Q: What is the starting design, and how does it sit on its target?

A: The target is a bacterial DUF1330 domain-containing protein: MPNDSRPKGYWVAHVDVHDMERYKDYINANGPVFAEYDARFLVRGGGREVREGQFRSRTVVIEFKDFETAKACYDSMAYQDAKALRDPVSAGDMQIIEGYGE

The design is a 71-residue minibinder: QSKKKLSKKEKRKARQRIRQLRKLIRKVKRRLAAAAKAGGKASPKQVAISKHILRIMQRALRYVRRELASQ

Structure prediction before any mutation:
Amino acid sequence: MPNDSRPKGYWVAHVDVHDMERYKDYINANGPVFAEYDARFLVRGGGREVREGQFRSRTVVIEFKDFETAKACYDSMAYQDAKALRDPVSAGDMQIIEGYGE
Amino acid sequence: QSKKKLSKKEKRKARQRIRQLRKLIRKVKRRLAAAAKAGGKASPKQVAISKHILRIMQRALRYVRRELASQ
């Protein structure tokens, strides 16, 4: 059997939220989507200190079982519907990254 | 619950929000209707989650309309 210890997949996002009350609609919508993909929040807008460079104010890091699952979640119909709620009230940079395996 | 007075700018944003939500709701309703007719090419879980998201959109629309109407 192949080894199942594949590197994890991650969403890494830095977001400015222009209207938090409206952004909460997106937050309420995305929970069931992330649950379907067994996603785990590692960072969810927690406190931070910028040491170098510039970053949008809210950081989110979400862990998925692998890179393909992280991509599948983003491309899913349900996620894209949830994302439409955040698009007019936020601006962000988001990437999907393969984790460091051992 | 106290009624909040909205500025002219806030009223314009509320009307824009209503238009945006109506557009999103129409899009999702059409997609869900197409999925039902096509025999469920989208997964049942994805359809159920999209229905949940539709309800969130509809509640958001109702809230903004009530807030604007109270002015």

All structures and binding effects here are predicted by computation, not measured in a laboratory. The binder's second helix lays I49, I53, I56 and M57 across the target's helices, while its Q46 and S50 hydrogen-bond to target E36 and D81. From the first helix, R17 meets target R22, L24 rests on target A84, and R31 reaches target M77 and D81.

Q: Does R31V+M57F+Y63F weaken the predicted interaction?

A: Yes, greatly. Valine cannot keep R31's salt bridge to target D81, and phenylalanines replace side chains resting on target L85 and R22. The mutant has no reliable modelled placement, so new contacts are unknown and no single edit can be blamed.

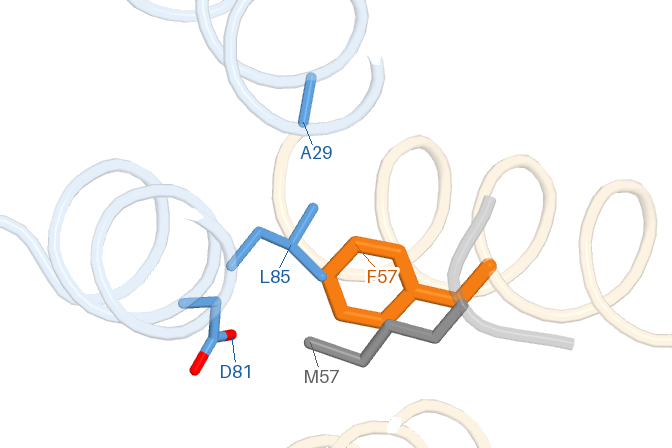
M57F beside target A29, D81 and L85, with the old side chain gray, the new one orange and target residues blue. Only one of the repeated predictions is pictured each time, with dashes for its possible hydrogen bonds; the text goes by what most predictions agree on, which may be fewer bonds.

Q: Would ordering I49E give me a better binder?

A: No, a worse one is predicted. In the second helix, isoleucine nestles among target P32, V33, E36 and A78. Glutamate keeps only the last two and brings its negative charge near E36, probably a poor trade for hydrophobic contact.

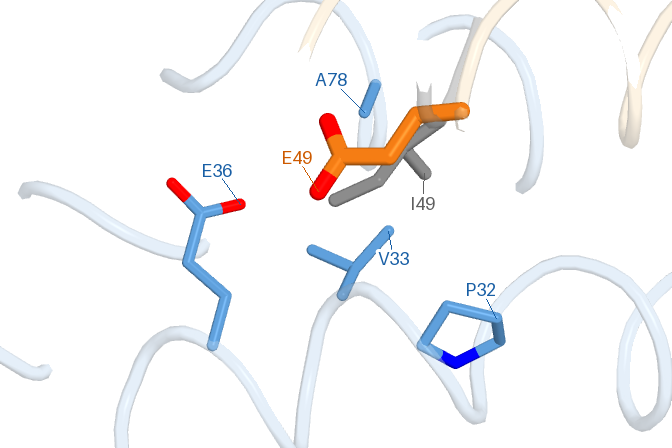
I49E with target P32, V33, E36 and A78.

Q: Is binding impaired by L21K+K45R+H52N?

A: No, predicted binding is preserved. Arginine lies against target E36 as lysine did. Position 21 trades a glancing contact with target L85 for one with target R22, and asparagine gives up histidine's contact with target P32. These positions seem tolerant.

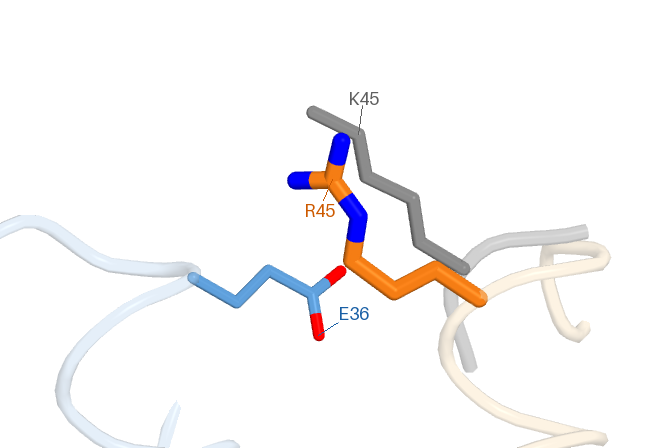
K45R beside target E36.

Q: Which direction does affinity move with M57L?

A: In the prediction, it stays put. Leucine covers target L85 as methionine did, suggesting that either medium-sized hydrophobic side chain serves.

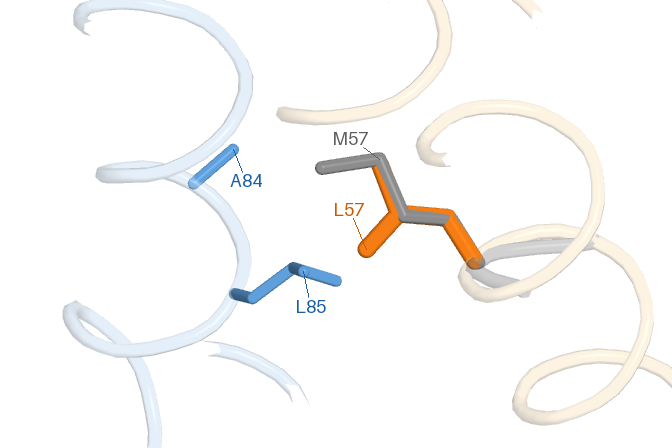
M57L near target A84 and L85, with the old binder overlaid on the new pose.

Q: Relative to the running best, is L21Q+K45P+Q46E tighter or looser?

A: Neither; computed affinity is about level. Position 21 still grazes target L85, but proline mostly withdraws from target E36. Glutamate only brushes target M77, losing glutamine's hydrogen bonds to target E36 and the A78 backbone. The contacts don't explain why this costs so little.

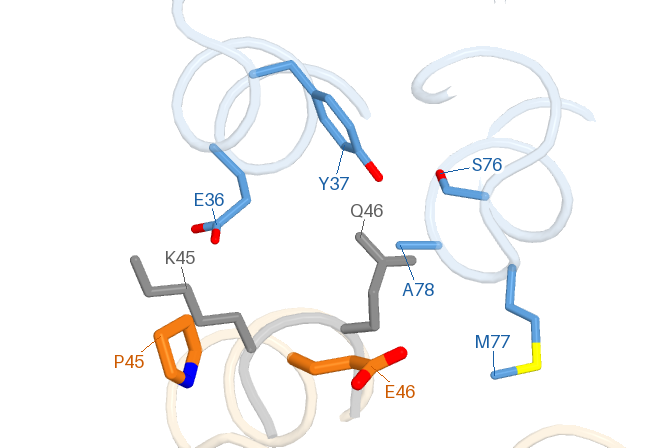
Q46E and K45P with target E36, Y37, S76, M77 and A78.

Q: Does R17Y retain, exceed or fall short of the running best's binding?

A: It is predicted to exceed it, and becomes the running best. Arginine put a positive charge beside target R22. Tyrosine keeps that contact without the likely repulsion and also reaches P88 in a target loop.

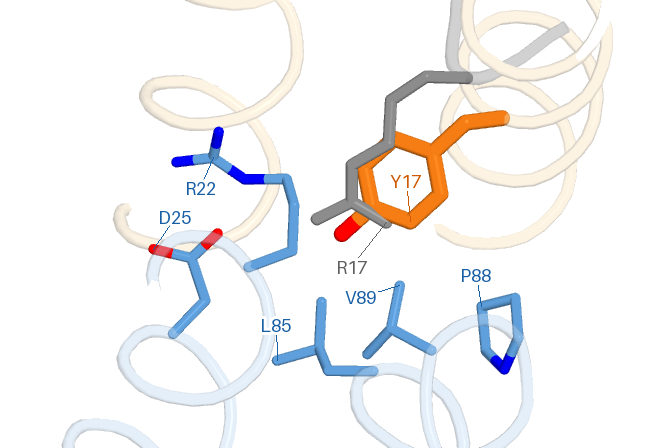
R17Y with target R22, D25, L85, P88 and V89.

Q: Does Q20M+A60E weaken the interaction?

A: Yes, in the model. Methionine rests on target P88 as glutamine did. Alanine 60 only skimmed target R22 and D25; glutamate forms a salt bridge with the former but approaches the latter's negative charge. That may outweigh the bridge, though neither edit is isolated.

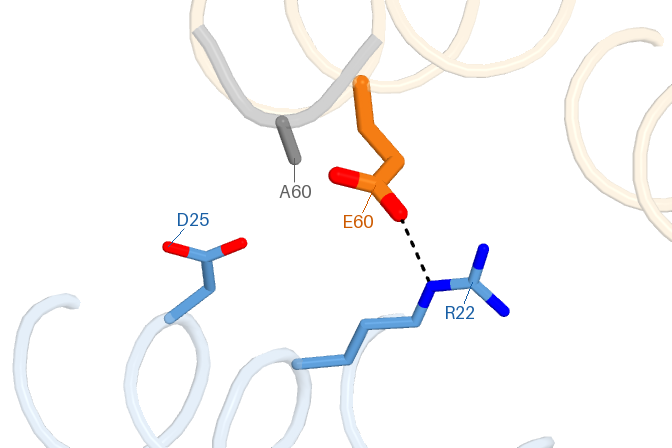
A60E beside target R22 and D25.

Q: Would L24M+R59M give me a better binder than I have now?

A: Yes, by prediction, and both edits join the running best. Methionine 24 keeps leucine's contact with target A84, while position 59 makes no lasting contact either way. Binder Y17 gains target V89 and binder I56 gains target L85, hinting at a snugger fit, but the credit cannot be divided.

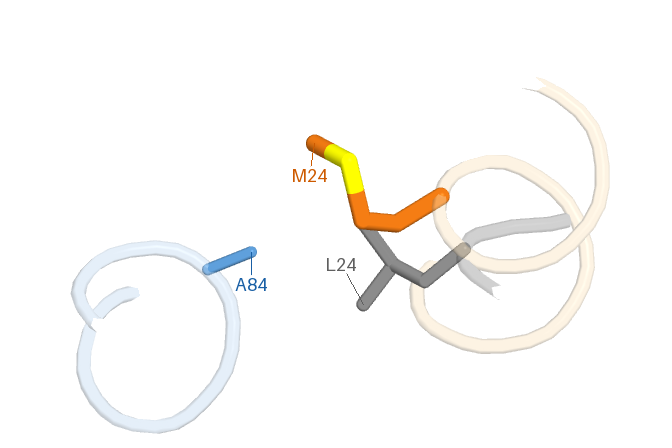
L24M beside target A84.

Q: Is binding impaired by V28A?

A: Yes, severely in the prediction. This first-helix valine only grazes target D81, and alanine loses even that, too little to explain the drop. Binder I49 and I56 also lose target V33 and L85, so valine may help position the helices.

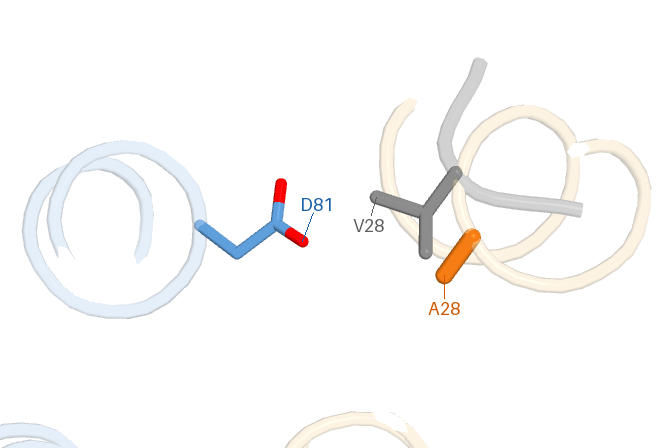
V28A near target D81.

Q: Which way does affinity move with Q46D+I49A?

A: Downward, as computed. Aspartate rests on target M77 but loses glutamine's hydrogen bonds to target E36 and the M77 and A78 backbone. Alanine largely vacates isoleucine's hydrophobic patch, only brushing target M77 and A78. Either loss could contribute.

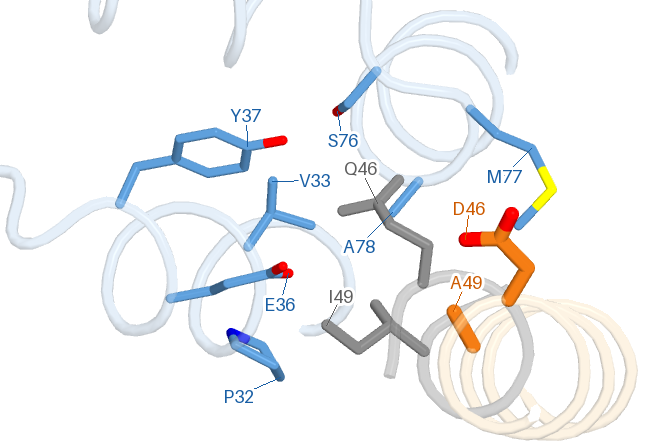
Q46D and I49A with target P32, V33, E36, Y37, S76, M77 and A78.

Q: Is V28E tighter or looser than the running best?

A: Far looser, the model predicts. The binder adopts a different pose, with glutamate salt-bridging target R22 near target D25. A negative charge probably suits the original spot beside target D81 poorly.

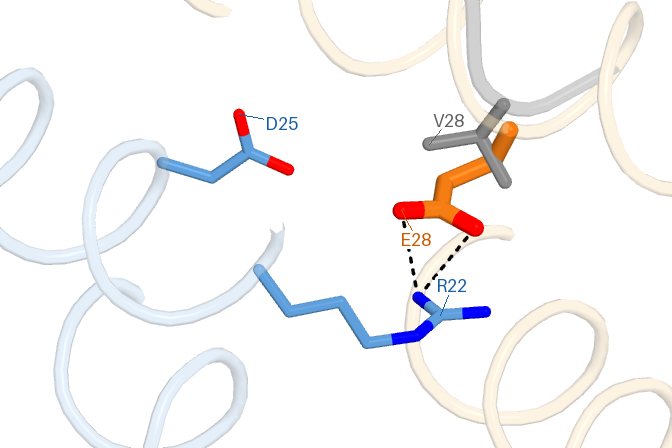
V28E near target R22 and D25, with the old binder overlaid on the new pose.

Q: Does V28A+I49A+K51Q retain, exceed or fall short of the running best's binding?

A: Predicted binding falls far short. Alanine 28 grazes target D81, alanine 49 keeps only faint contact with target V33 and A78, and position 51 stays off the interface. V28A alone is similarly costly, so the others' share is unclear.

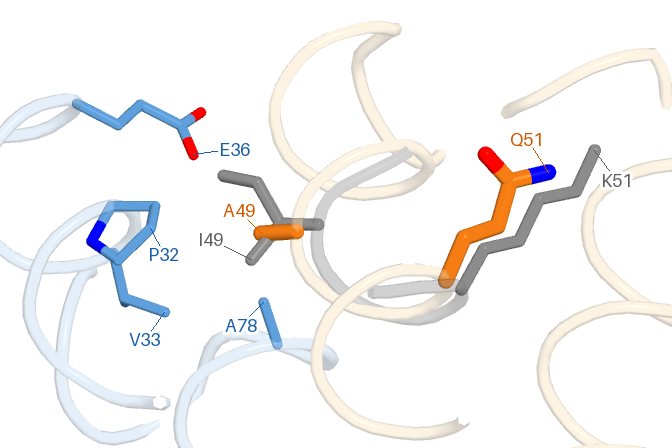
I49A and K51Q with target P32, V33, E36 and A78.

Q: Does K13E+V28A+Q46D weaken the interaction?

A: Yes, it is predicted to. Glutamate 13 newly brushes target R22, alanine 28 skims target D81, and aspartate 46 exchanges glutamine's hydrogen bonds for a like charge near target E36. The drop is smaller than with V28A alone, which the contacts don't clearly explain.

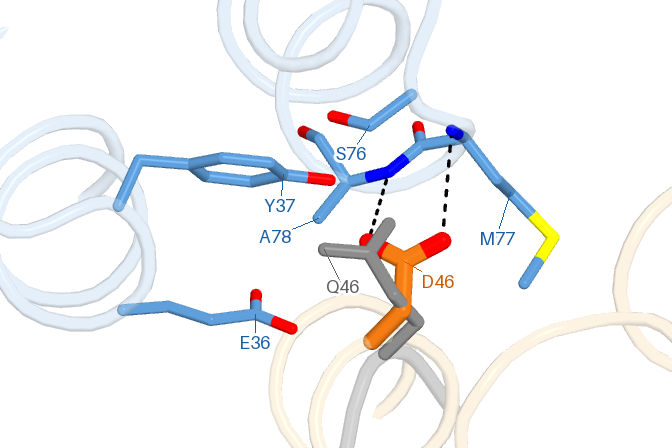
Q46D with target E36, Y37, S76, M77 and A78.

Q: Would ordering A60K give me a better binder?

A: No, the prediction is an equivalent one. Lysine adds a salt bridge to target D25 that alanine lacked, but binder Y17 loses target P88 and V89, perhaps offsetting it.

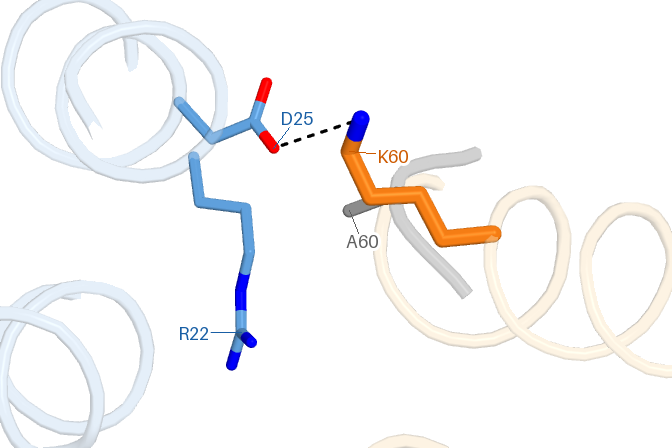
A60K beside target R22 and D25.

Q: Is binding impaired by Y17Q?

A: No, modelled binding holds. Glutamine gives up target P88 and V89, but stays against target R22 and hydrogen-bonds to target D19. This suggests that tyrosine's advantage over arginine owes more to removing the charge than to adding a ring.

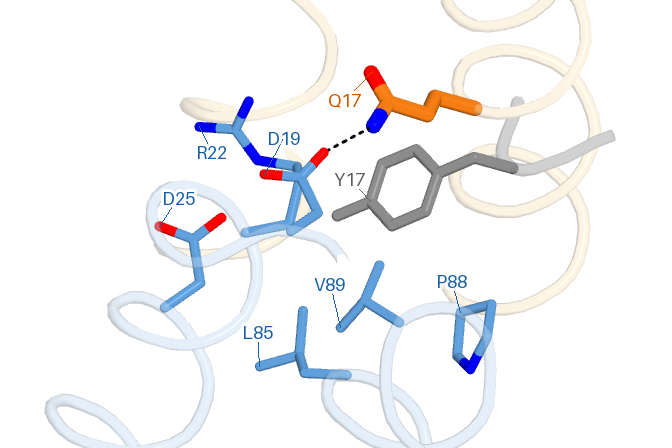
Y17Q with target D19, R22, D25, L85, P88 and V89.

Q: Which direction does affinity move with K13E+A14S+V64T?

A: Upward in the prediction, and all three edits join the running best. Positions 13 and 14 previously made no stable contact; now serine hydrogen-bonds to target R22 and glutamate brushes it. Threonine grazes it as valine did. Friendlier surroundings for that arginine plausibly help, though no edit is isolated.

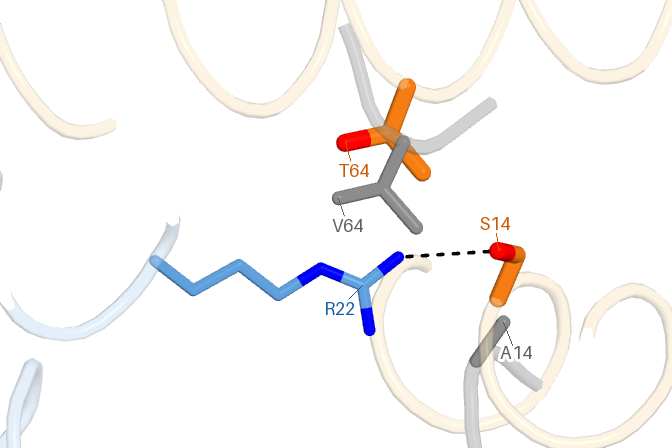
A14S and V64T beside target R22.

Q: Is Q46D on its own tighter or looser than the running best?

A: Looser, as computed. Glutamine's hydrogen bonds to target E36 and the M77 and A78 backbone give way to a negative charge near E36. Because the earlier mutant containing Q46E holds level, lost bonds may matter less than where the shorter aspartate puts its charge.

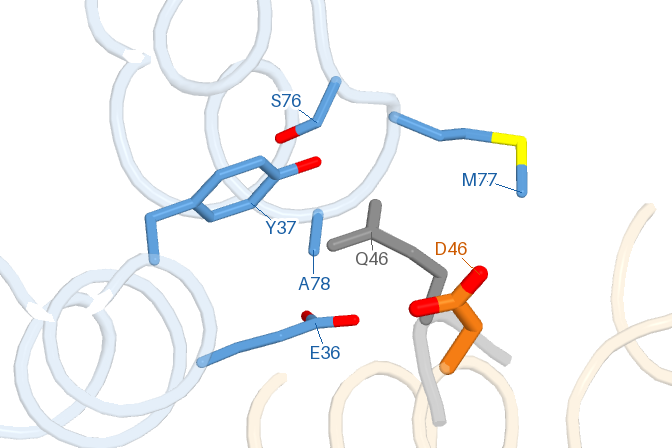
Q46D with target E36, Y37, S76, M77 and A78.

Q: Which design is best overall?

A: The one carrying K13E+A14S+R17Y+L24M+R59M+V64T, which is predicted to bind far better than the start, with a confidently modelled interface: QSKKKLSKKEKRESRQYIRQLRKMIRKVKRRLAAAAKAGGKASPKQVAISKHILRIMQMALRYTRRELASQ

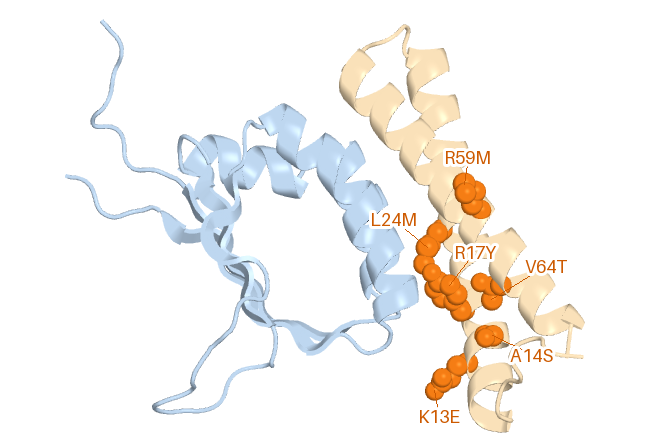
The final complex, with the target pale blue, the binder pale orange and side chains that differ from the start as orange spheres.

Q: What does this target want from a binder?

A: The predictions favor a hydrophobic stripe along the second helix: isoleucine at 49 against target P32, V33 and A78, continued by I53, I56 and methionine or leucine at 57. On the first helix, they favor valine at 28, and the best design sets methionine 24 against target A84, L85 and P88. It also keeps Q46 bonded to target E36, and R31 and S50 to target D81, though those last two are never changed alone.

Near target R22, the predictions favor uncharged tyrosine or glutamine at 17 and, tentatively, a hydrogen-bonding serine at 14. They argue against arginine at 17, alanine or glutamate at 28, aspartate at 46, glutamate at 49 and, less certainly, alanine at 49 or glutamate at 60. An added salt bridge alone does not ensure better predicted binding.